# Pairing a minibinder with a lipoyl-binding domain

Our target was a lipoyl-binding domain-containing protein from Candidatus Hydrogenedentes, or possibly one domain of it. The site ran along its N-terminal strand and took in nearby loops and the C-terminus.

The target sequence: MMTAFVEVLLPDVGGGDKADAAVVSFWPVAVGATLRAGDDLLEIVTDKASFVVPCPQAGVLREKRVEEDDRVRAGDVIAVIEVEI

The starting minibinder, 83 residues long: QNYDISIKRLAGGKIEIELRDENMRIRLPLELDPDKTDEVERALDAIERMARGSPNYSEYKRQFEELREEIRRRREEQRRQNQ

Predicted starting complex, target first:
């Protein structure tokens, strides 16, 4: 049995050439939660809209790399998920 | 699933294999422990199965072979020291 650590990256949310940082709105899940692919992981807000970032991989949430009200950008690591493979 | 692959060699026979796509980076720590050769080989097989679907897998196939050669060398060295 082998454990992997998956760093989840914030996707590009359509900010154009002058894309500003989005702001973390809230975490619908707590550290220790068991997640499935597609589960709501994090909500962010831009000047245009709110977006829900889906969990890309099943596993256990081990770290939140960003906090509510933090400014974030595409490509930032937002979470670490532990996966057994 | 299409992953970009990288393998980093660390001190003490530790390695980190990274599989990455646009949404995530998967970090797979592994230690080349000659006391646990079967476990290491099973881990390498599992990681390589994950990587095999990647369009760039052929570029990294030699590195997986090198890791298997390295665990064999470590086991051979340990066997000599245990005589």
């Amino acid at each position: 049995m082998m454990t992997a650590f998956v760093e989840v990256l914030l996707p590009d949310v359509g900010g154009g050439d002058k894309a500003d940082a989005a702001v973390v709105s809230f975490w619908p899940v707590a550290v220790g939660a068991t997640l499935r692919a597609g589960d709501d992981l994090l909500e962010i807000v831009t000047d245009k809209a709110s977006f829900v970032v889906p969990c890309p991989q099943a596993g256990v949430l081990r770290e939140k790399r960003v906090e509510e009200d933090d400014r974030v950008r595409a490509g930032d690591v937002i979470a670490v998920i532990e996966v057994e493979i | 699933q299409n992953y970009d692959i990288s393998i980093k060699r660390l001190a003490g026979g530790k390695i980190e294999i990274e599989l990455r796509d646009e949404n995530m980076r998967i970090r797979l720590p592994l230690e080349l422990d000659p006391d646990k050769t079967d476990e290491v080989e099973r881990a390498l097989d599992a990681i390589e199965r994950m990587a095999r679907g990647s369009p760039n897998y052929s570029e990294y196939k030699r590195q997986f072979e090198e890791l298997r050669e390295e665990i064999r060398r470590r086991r051979e060295e340990q066997r000599r020291q245990n005589q």

Every structure and every change in binding that follows was computed, not measured.

At the start, the binder's third strand paired with the target's strand: binder N23, R25 and R27 made backbone hydrogen bonds to target L9, E7 and F5, respectively. Both arginines formed salt bridges with target E7. Alternating with those residues, binder M24, I26 and L28 covered a largely hydrophobic surface, while the first helix reached target M2 and I85.

Each mutant was built from, and compared with, the best design so far, which we will call the incumbent. All swaps were in the binder.

## 1. M24->W

The swap M24->W, in the pairing strand, was predicted to be deleterious. Methionine had nestled against target V6, P56 and Q57, whereas the tryptophan mutant had no reliable placement on the target. A rigid double ring was probably too much for a space that had suited a flexible chain.

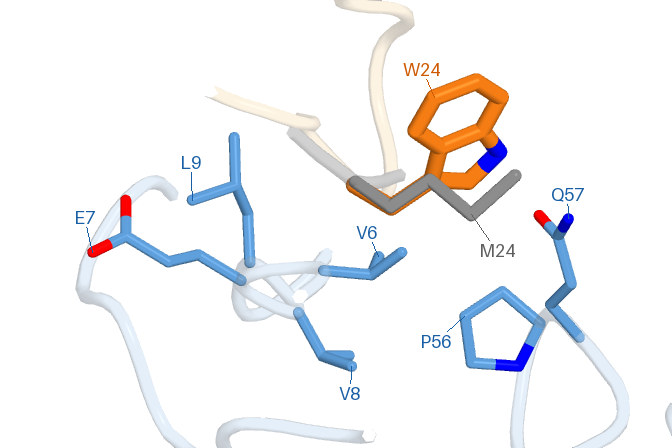
M24->W near target V6, P56 and Q57, with the old side chain gray, the new one orange and target residues blue. Each close-up shows one of several predicted models, with close polar atoms joined by dashes; the text follows the consensus of the predictions, so the two can differ.

## 2. R25->N, P29->L and A43->I

Together, R25->N, P29->L and A43->I were neutral in the prediction and were not kept. The binder shifted: position 25 gave up its salt bridge and backbone bond to target E7, bonding instead to the backbone of L9 and lying against L9 and P11. Binder L29 only grazed target F5, where proline had rested, and helix position 43 still hardly reached target M2. The new contacts apparently offset the lost ones.

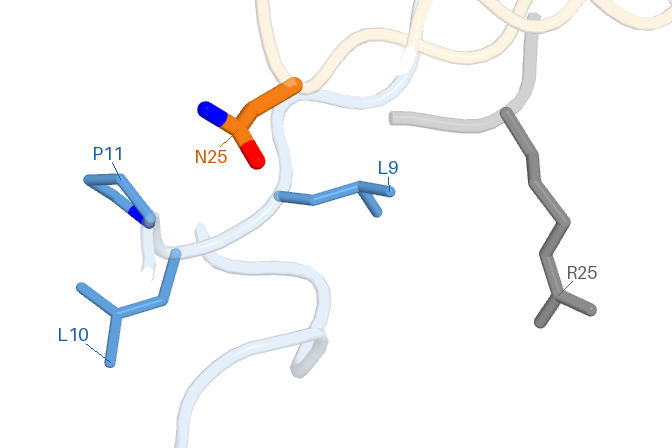
R25->N beside target L9 and P11, with the old binder overlaid on the new pose.

## 3. M24->L, L28->E and A43->P

The mutant with M24->L, L28->E and A43->P ranked lower than the incumbent, and its docking became uncertain. Binder L28 had covered target M2 and A4, unlikely partners for a carboxylate, and proline tends to disrupt a helix. Either was a plausible cause, though this mutant could not separate the three swaps.

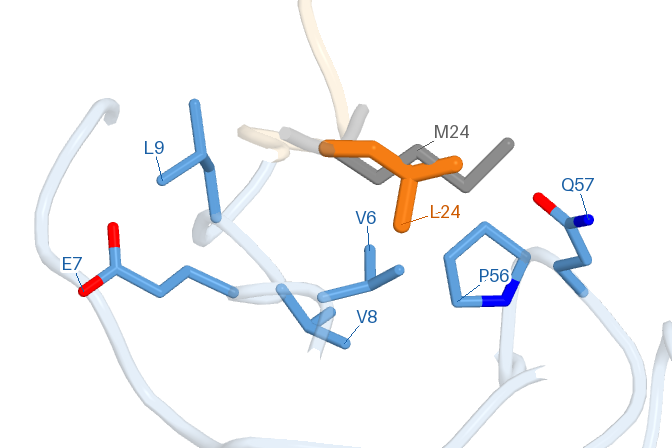
M24->L beside target V6, P56 and Q57.

## 4. I26->E

On its own, I26->E scored below the incumbent. Isoleucine had sat against target V6 in the middle of the paired strands, and with glutamate no convincing complex emerged. The likely cost was stripping water from a charge at a hydrophobic contact.

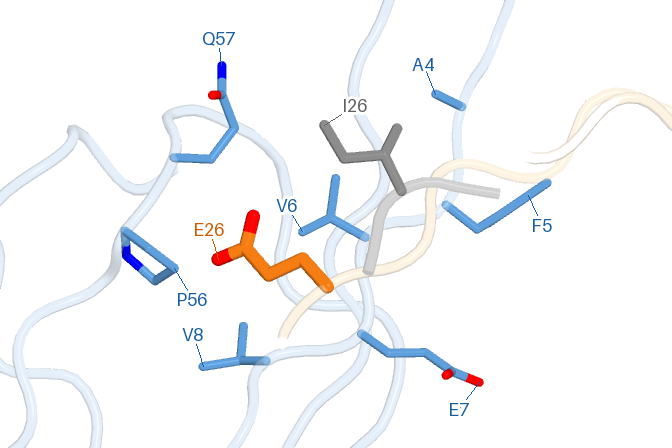
I26->E near target V6 and P56, with the mutant overlaid on the earlier pose.

## 5. M24->L and A43->W

Combining M24->L with A43->W was predicted to be neutral, so the starting design stayed. Leucine kept methionine's partners and added target V8, while tryptophan reached from the helix to target M2 and I85. In exchange, binder R27 and P29 lost their hold on target F5, and binder L28 left target M2. Leucine at 24 could evidently be accommodated, which pointed toward the other two swaps in mutant 3.

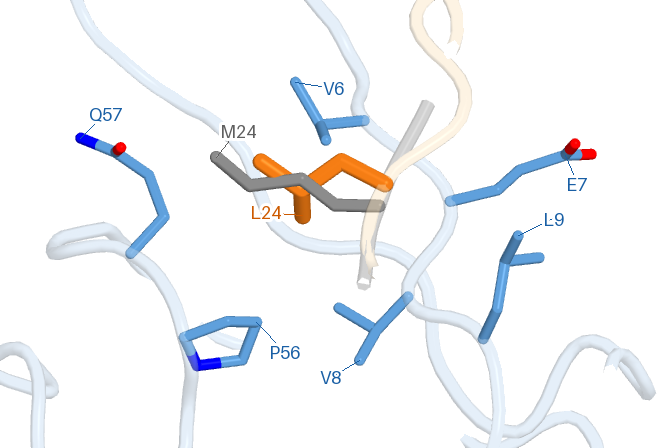
M24->L among target V6, V8, P56 and Q57.

## 6. P29->F

The swap P29->F ranked level with the incumbent and was set aside. Proline had leaned on target F5; phenylalanine bonded to that residue's backbone and touched target E7. The pairing slid by two residues, so that binder R25 now bonded to target L9, and binder R27 to target E7. Why? Proline has no backbone NH to donate, so replacing it may have opened an alternative register.

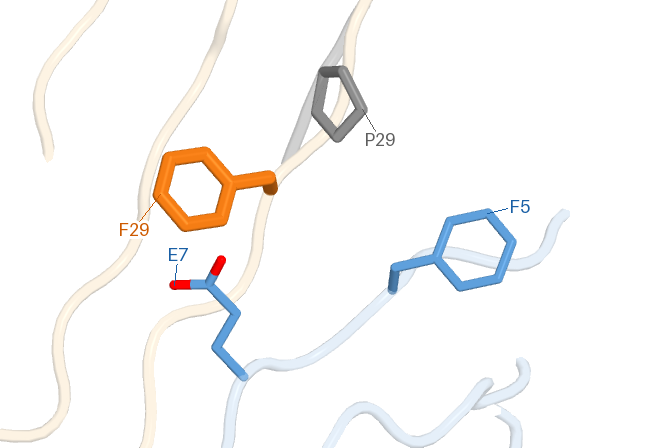
P29->F beside target F5 and E7, with the old binder overlaid on the new pose.

## 7. L28->R and A43->R

With L28->R and A43->R, the mutant came out behind in the prediction and could not be placed with confidence. The leucine had contacted target M2 and A4, and the alanine had lain just within reach of M2. Two long, charged side chains presumably suited that greasy patch poorly.

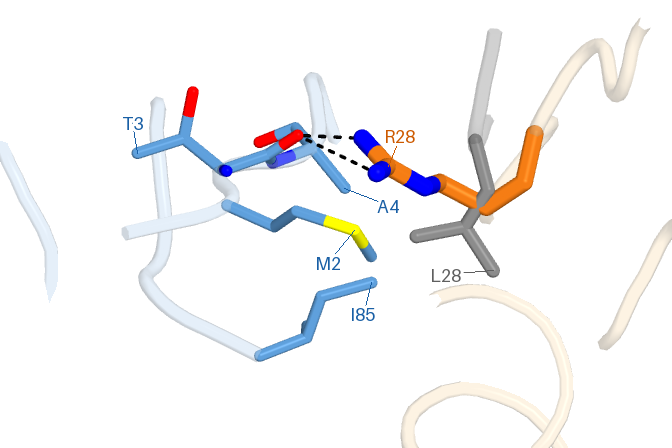
L28->R near target M2, A4 and I85.

## 8. L28->K and I47->A

The pair L28->K and I47->A scored below the incumbent. Both original residues, one in the strand and one in the helix, had rested on target M2, and without them no dependable binding mode appeared. Glutamate, arginine and lysine at 28 had now all accompanied losses. That suggested a need for a hydrophobic residue, although none was tested alone.

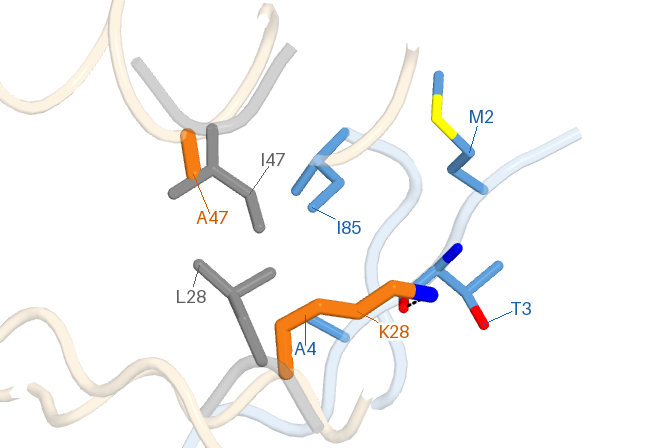
L28->K and I47->A near target M2, A4 and I85.

## 9. N23->Y

The swap N23->Y was predicted to be beneficial, and this mutant became the incumbent. At the start of the pairing strand, tyrosine kept asparagine's backbone bond to target L9 and added contact with target P11. Aromatic rings sit well against proline, which plausibly explained the gain. Elsewhere, binder L28 reached target I85, while binder P29 eased off target F5.

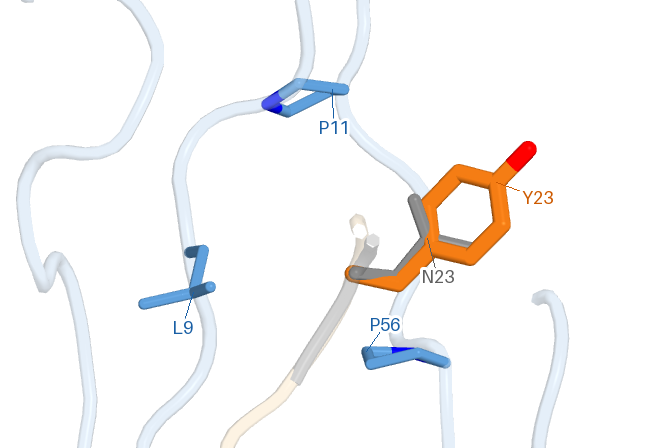
N23->Y beside target L9, P11 and P56.

## 10. M24->Y and R27->K

The mutant carrying M24->Y and R27->K ranked far lower than the new incumbent, with no trustworthy pose. Lysine preserved the charge that arginine had offered target E7. Suspicion therefore fell on tyrosine, which, like tryptophan earlier, may have crowded target V6, P56 and Q57.

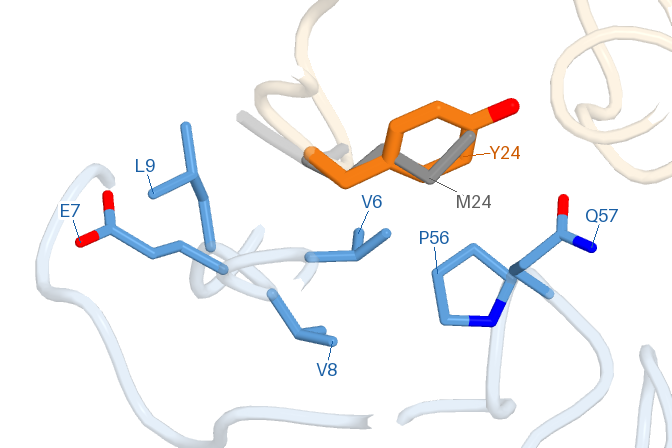
M24->Y near target V6, P56 and Q57.

## 11. M24->Q and R27->F

At the same positions, M24->Q and R27->F came out far ahead in the prediction, and both were carried forward. Glutamine, about as slender as methionine, kept the contacts with target V6, P56 and Q57 and added a hydrogen bond to Q57. Phenylalanine lay against target E7 in place of the salt bridge and made a backbone bond to target F5. That salt bridge was thus dispensable here, but neither swap could claim the gain alone.

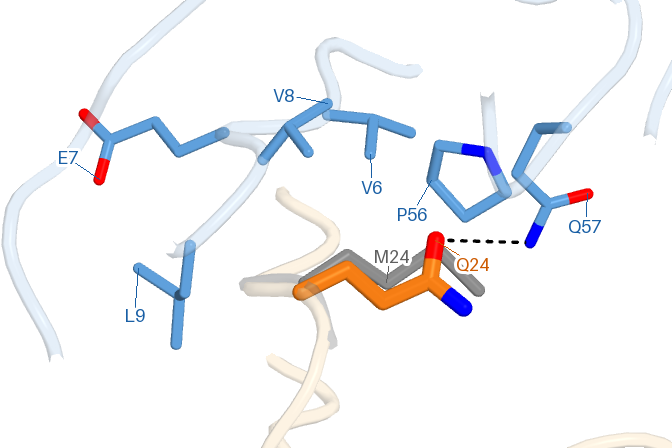
M24->Q near target V6, P56 and Q57.

## 12. N2->Y and I47->F

Together, N2->Y and I47->F were predicted to be strongly deleterious, and the binder's placement became unreliable. Binder N2, in a loop, had made no lasting target contact, whereas I47 had touched target M2. A ring at 47 may have disturbed how the helix sat, though the loop swap could not be excluded.

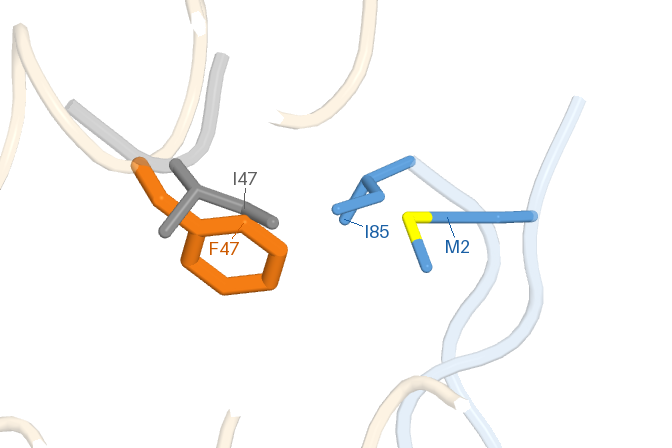
I47->F near target M2 and I85, with the mutant overlaid on the earlier pose.

## 13. F27->N, P29->F and L30->M

The swaps F27->N, P29->F and L30->M jointly scored below the incumbent. Each new residue found partners on the target: N27 hydrogen-bonded to E7, F29 paired with F5, and M30 met A4 and I85. But the strand slid again. Binder Y23 lost its backbone bond to target L9, and binder Q24 left target V6 and P56. Sliding perhaps cost more now that those positions had more to lose.

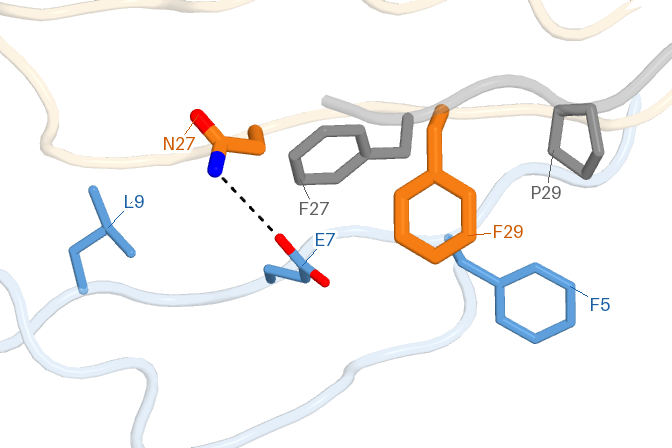
F27->N and P29->F near target F5, E7 and L9, with the old binder overlaid on the new pose.

## 14. K14->R, I15->V and Q63->E

With K14->R and I15->V in the second strand and Q63->E in the second helix, the mutant ranked higher and became the incumbent. None of these positions steadily touched the target, before or after. Elsewhere, binder P29 regained target F5, binder K36 met target M2, and binder E39 hydrogen-bonded to the backbone of target M1, while binder F27 came off target E7. The effect seemed indirect, and the contacts did not reveal which swap mattered.

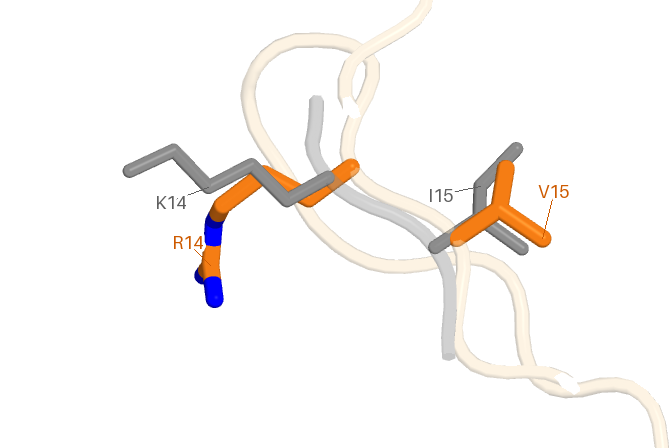
K14->R and I15->V, with no target residue near enough to draw.

## 15. R42->S

The swap R42->S was neutral in the prediction and was not adopted. Neither side chain at this position in the first helix engaged the target, consistent with its making little difference.

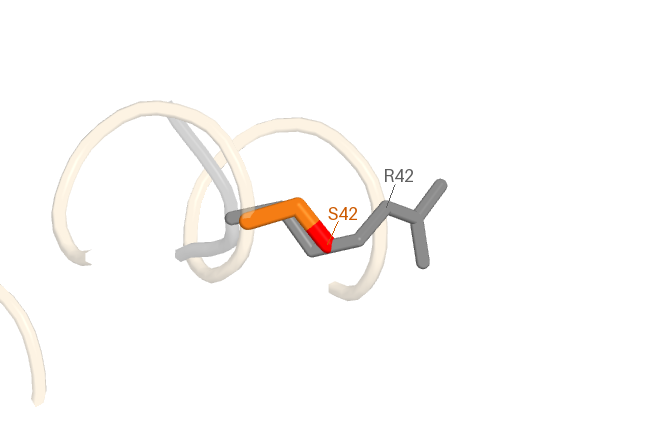
R42->S, with no target residue near enough to draw.

## 16. E22->K

The charge reversal E22->K scored about level, leaving the incumbent in place. In the loop before the pairing strand, glutamate had brushed target L9 and P11, and lysine brushed only L9. Charge seemed to matter little at this fringe.

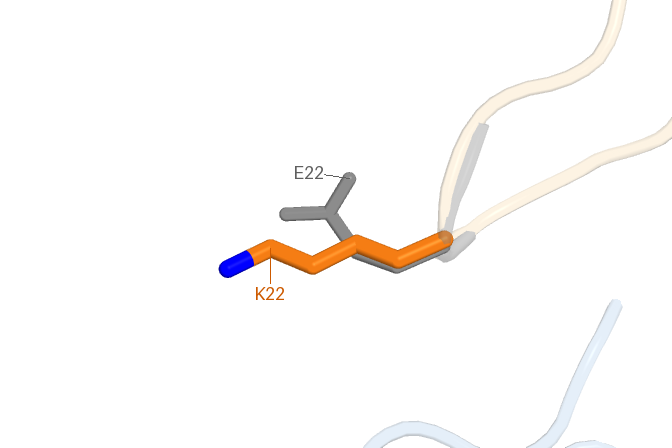
E22->K, with no target residue near enough to draw.

## 17. I26->Y and L30->R

The mutant with I26->Y and L30->R came out far behind in the prediction. Isoleucine had covered target V6, and leucine by now rested on target M2; after the swaps, no well-defined complex remained. Excess bulk at 26, charge at 30, or both could have been responsible.

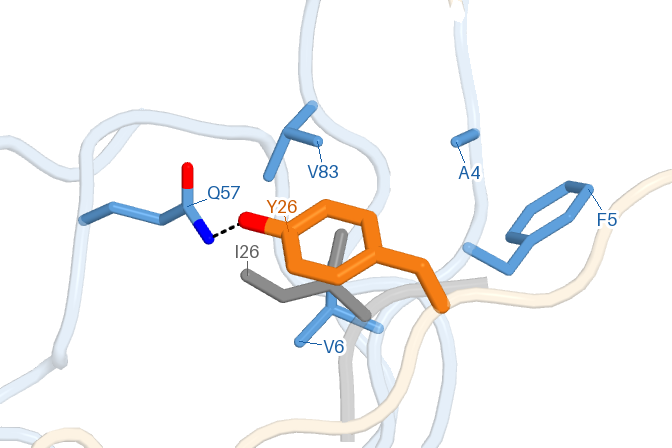
I26->Y near target A4, V6, Q57 and V83.

## What the predictions favored

The overall best was mutant 14, which ranked far higher than the start and had a confidently predicted interface. It carried K14->R, I15->V, N23->Y, M24->Q, R27->F and Q63->E.

Its sequence: QNYDISIKRLAGGRVEIELRDEYQRIFLPLELDPDKTDEVERALDAIERMARGSPNYSEYKREFEELREEIRRRREEQRRQNQ

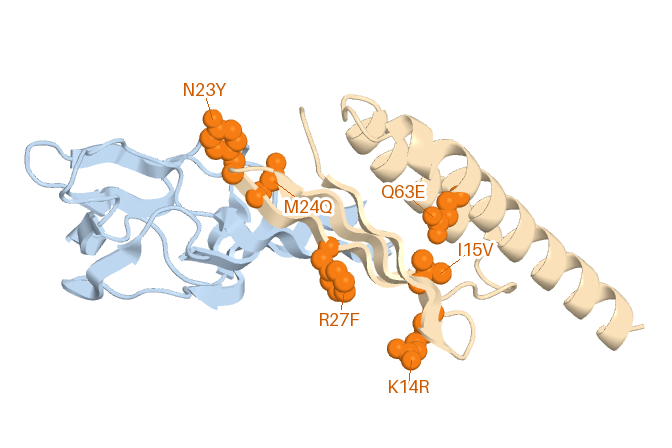
The final complex, with the target pale blue, the binder pale orange and side chains that differ from the start as orange spheres.

So what did this target want? The predictions favored a binder strand whose positions 23, 25 and 27 paired through the backbone with target L9, E7 and F5. They favored an aromatic ring at 23 against target P11 and, as a pair, a slender hydrogen-bonding glutamine at 24 for target Q57 with phenylalanine at 27. Arginine at 25 supplied the remaining salt bridge to target E7.

The best design also kept aliphatic side chains at 26, 28 and 30, against target V6, A4 and M2, while binder K36, E39 and A43 met the target's N-terminus. Proline at 29 appeared to hold the register, since every mutant lacking it shifted.

The predictions argued against large rings at 24 and a negative charge at 26. Less certainly, because those swaps came in combinations, they also disfavored charges at 28 or 30 and aromatic bulk at 26 or 47.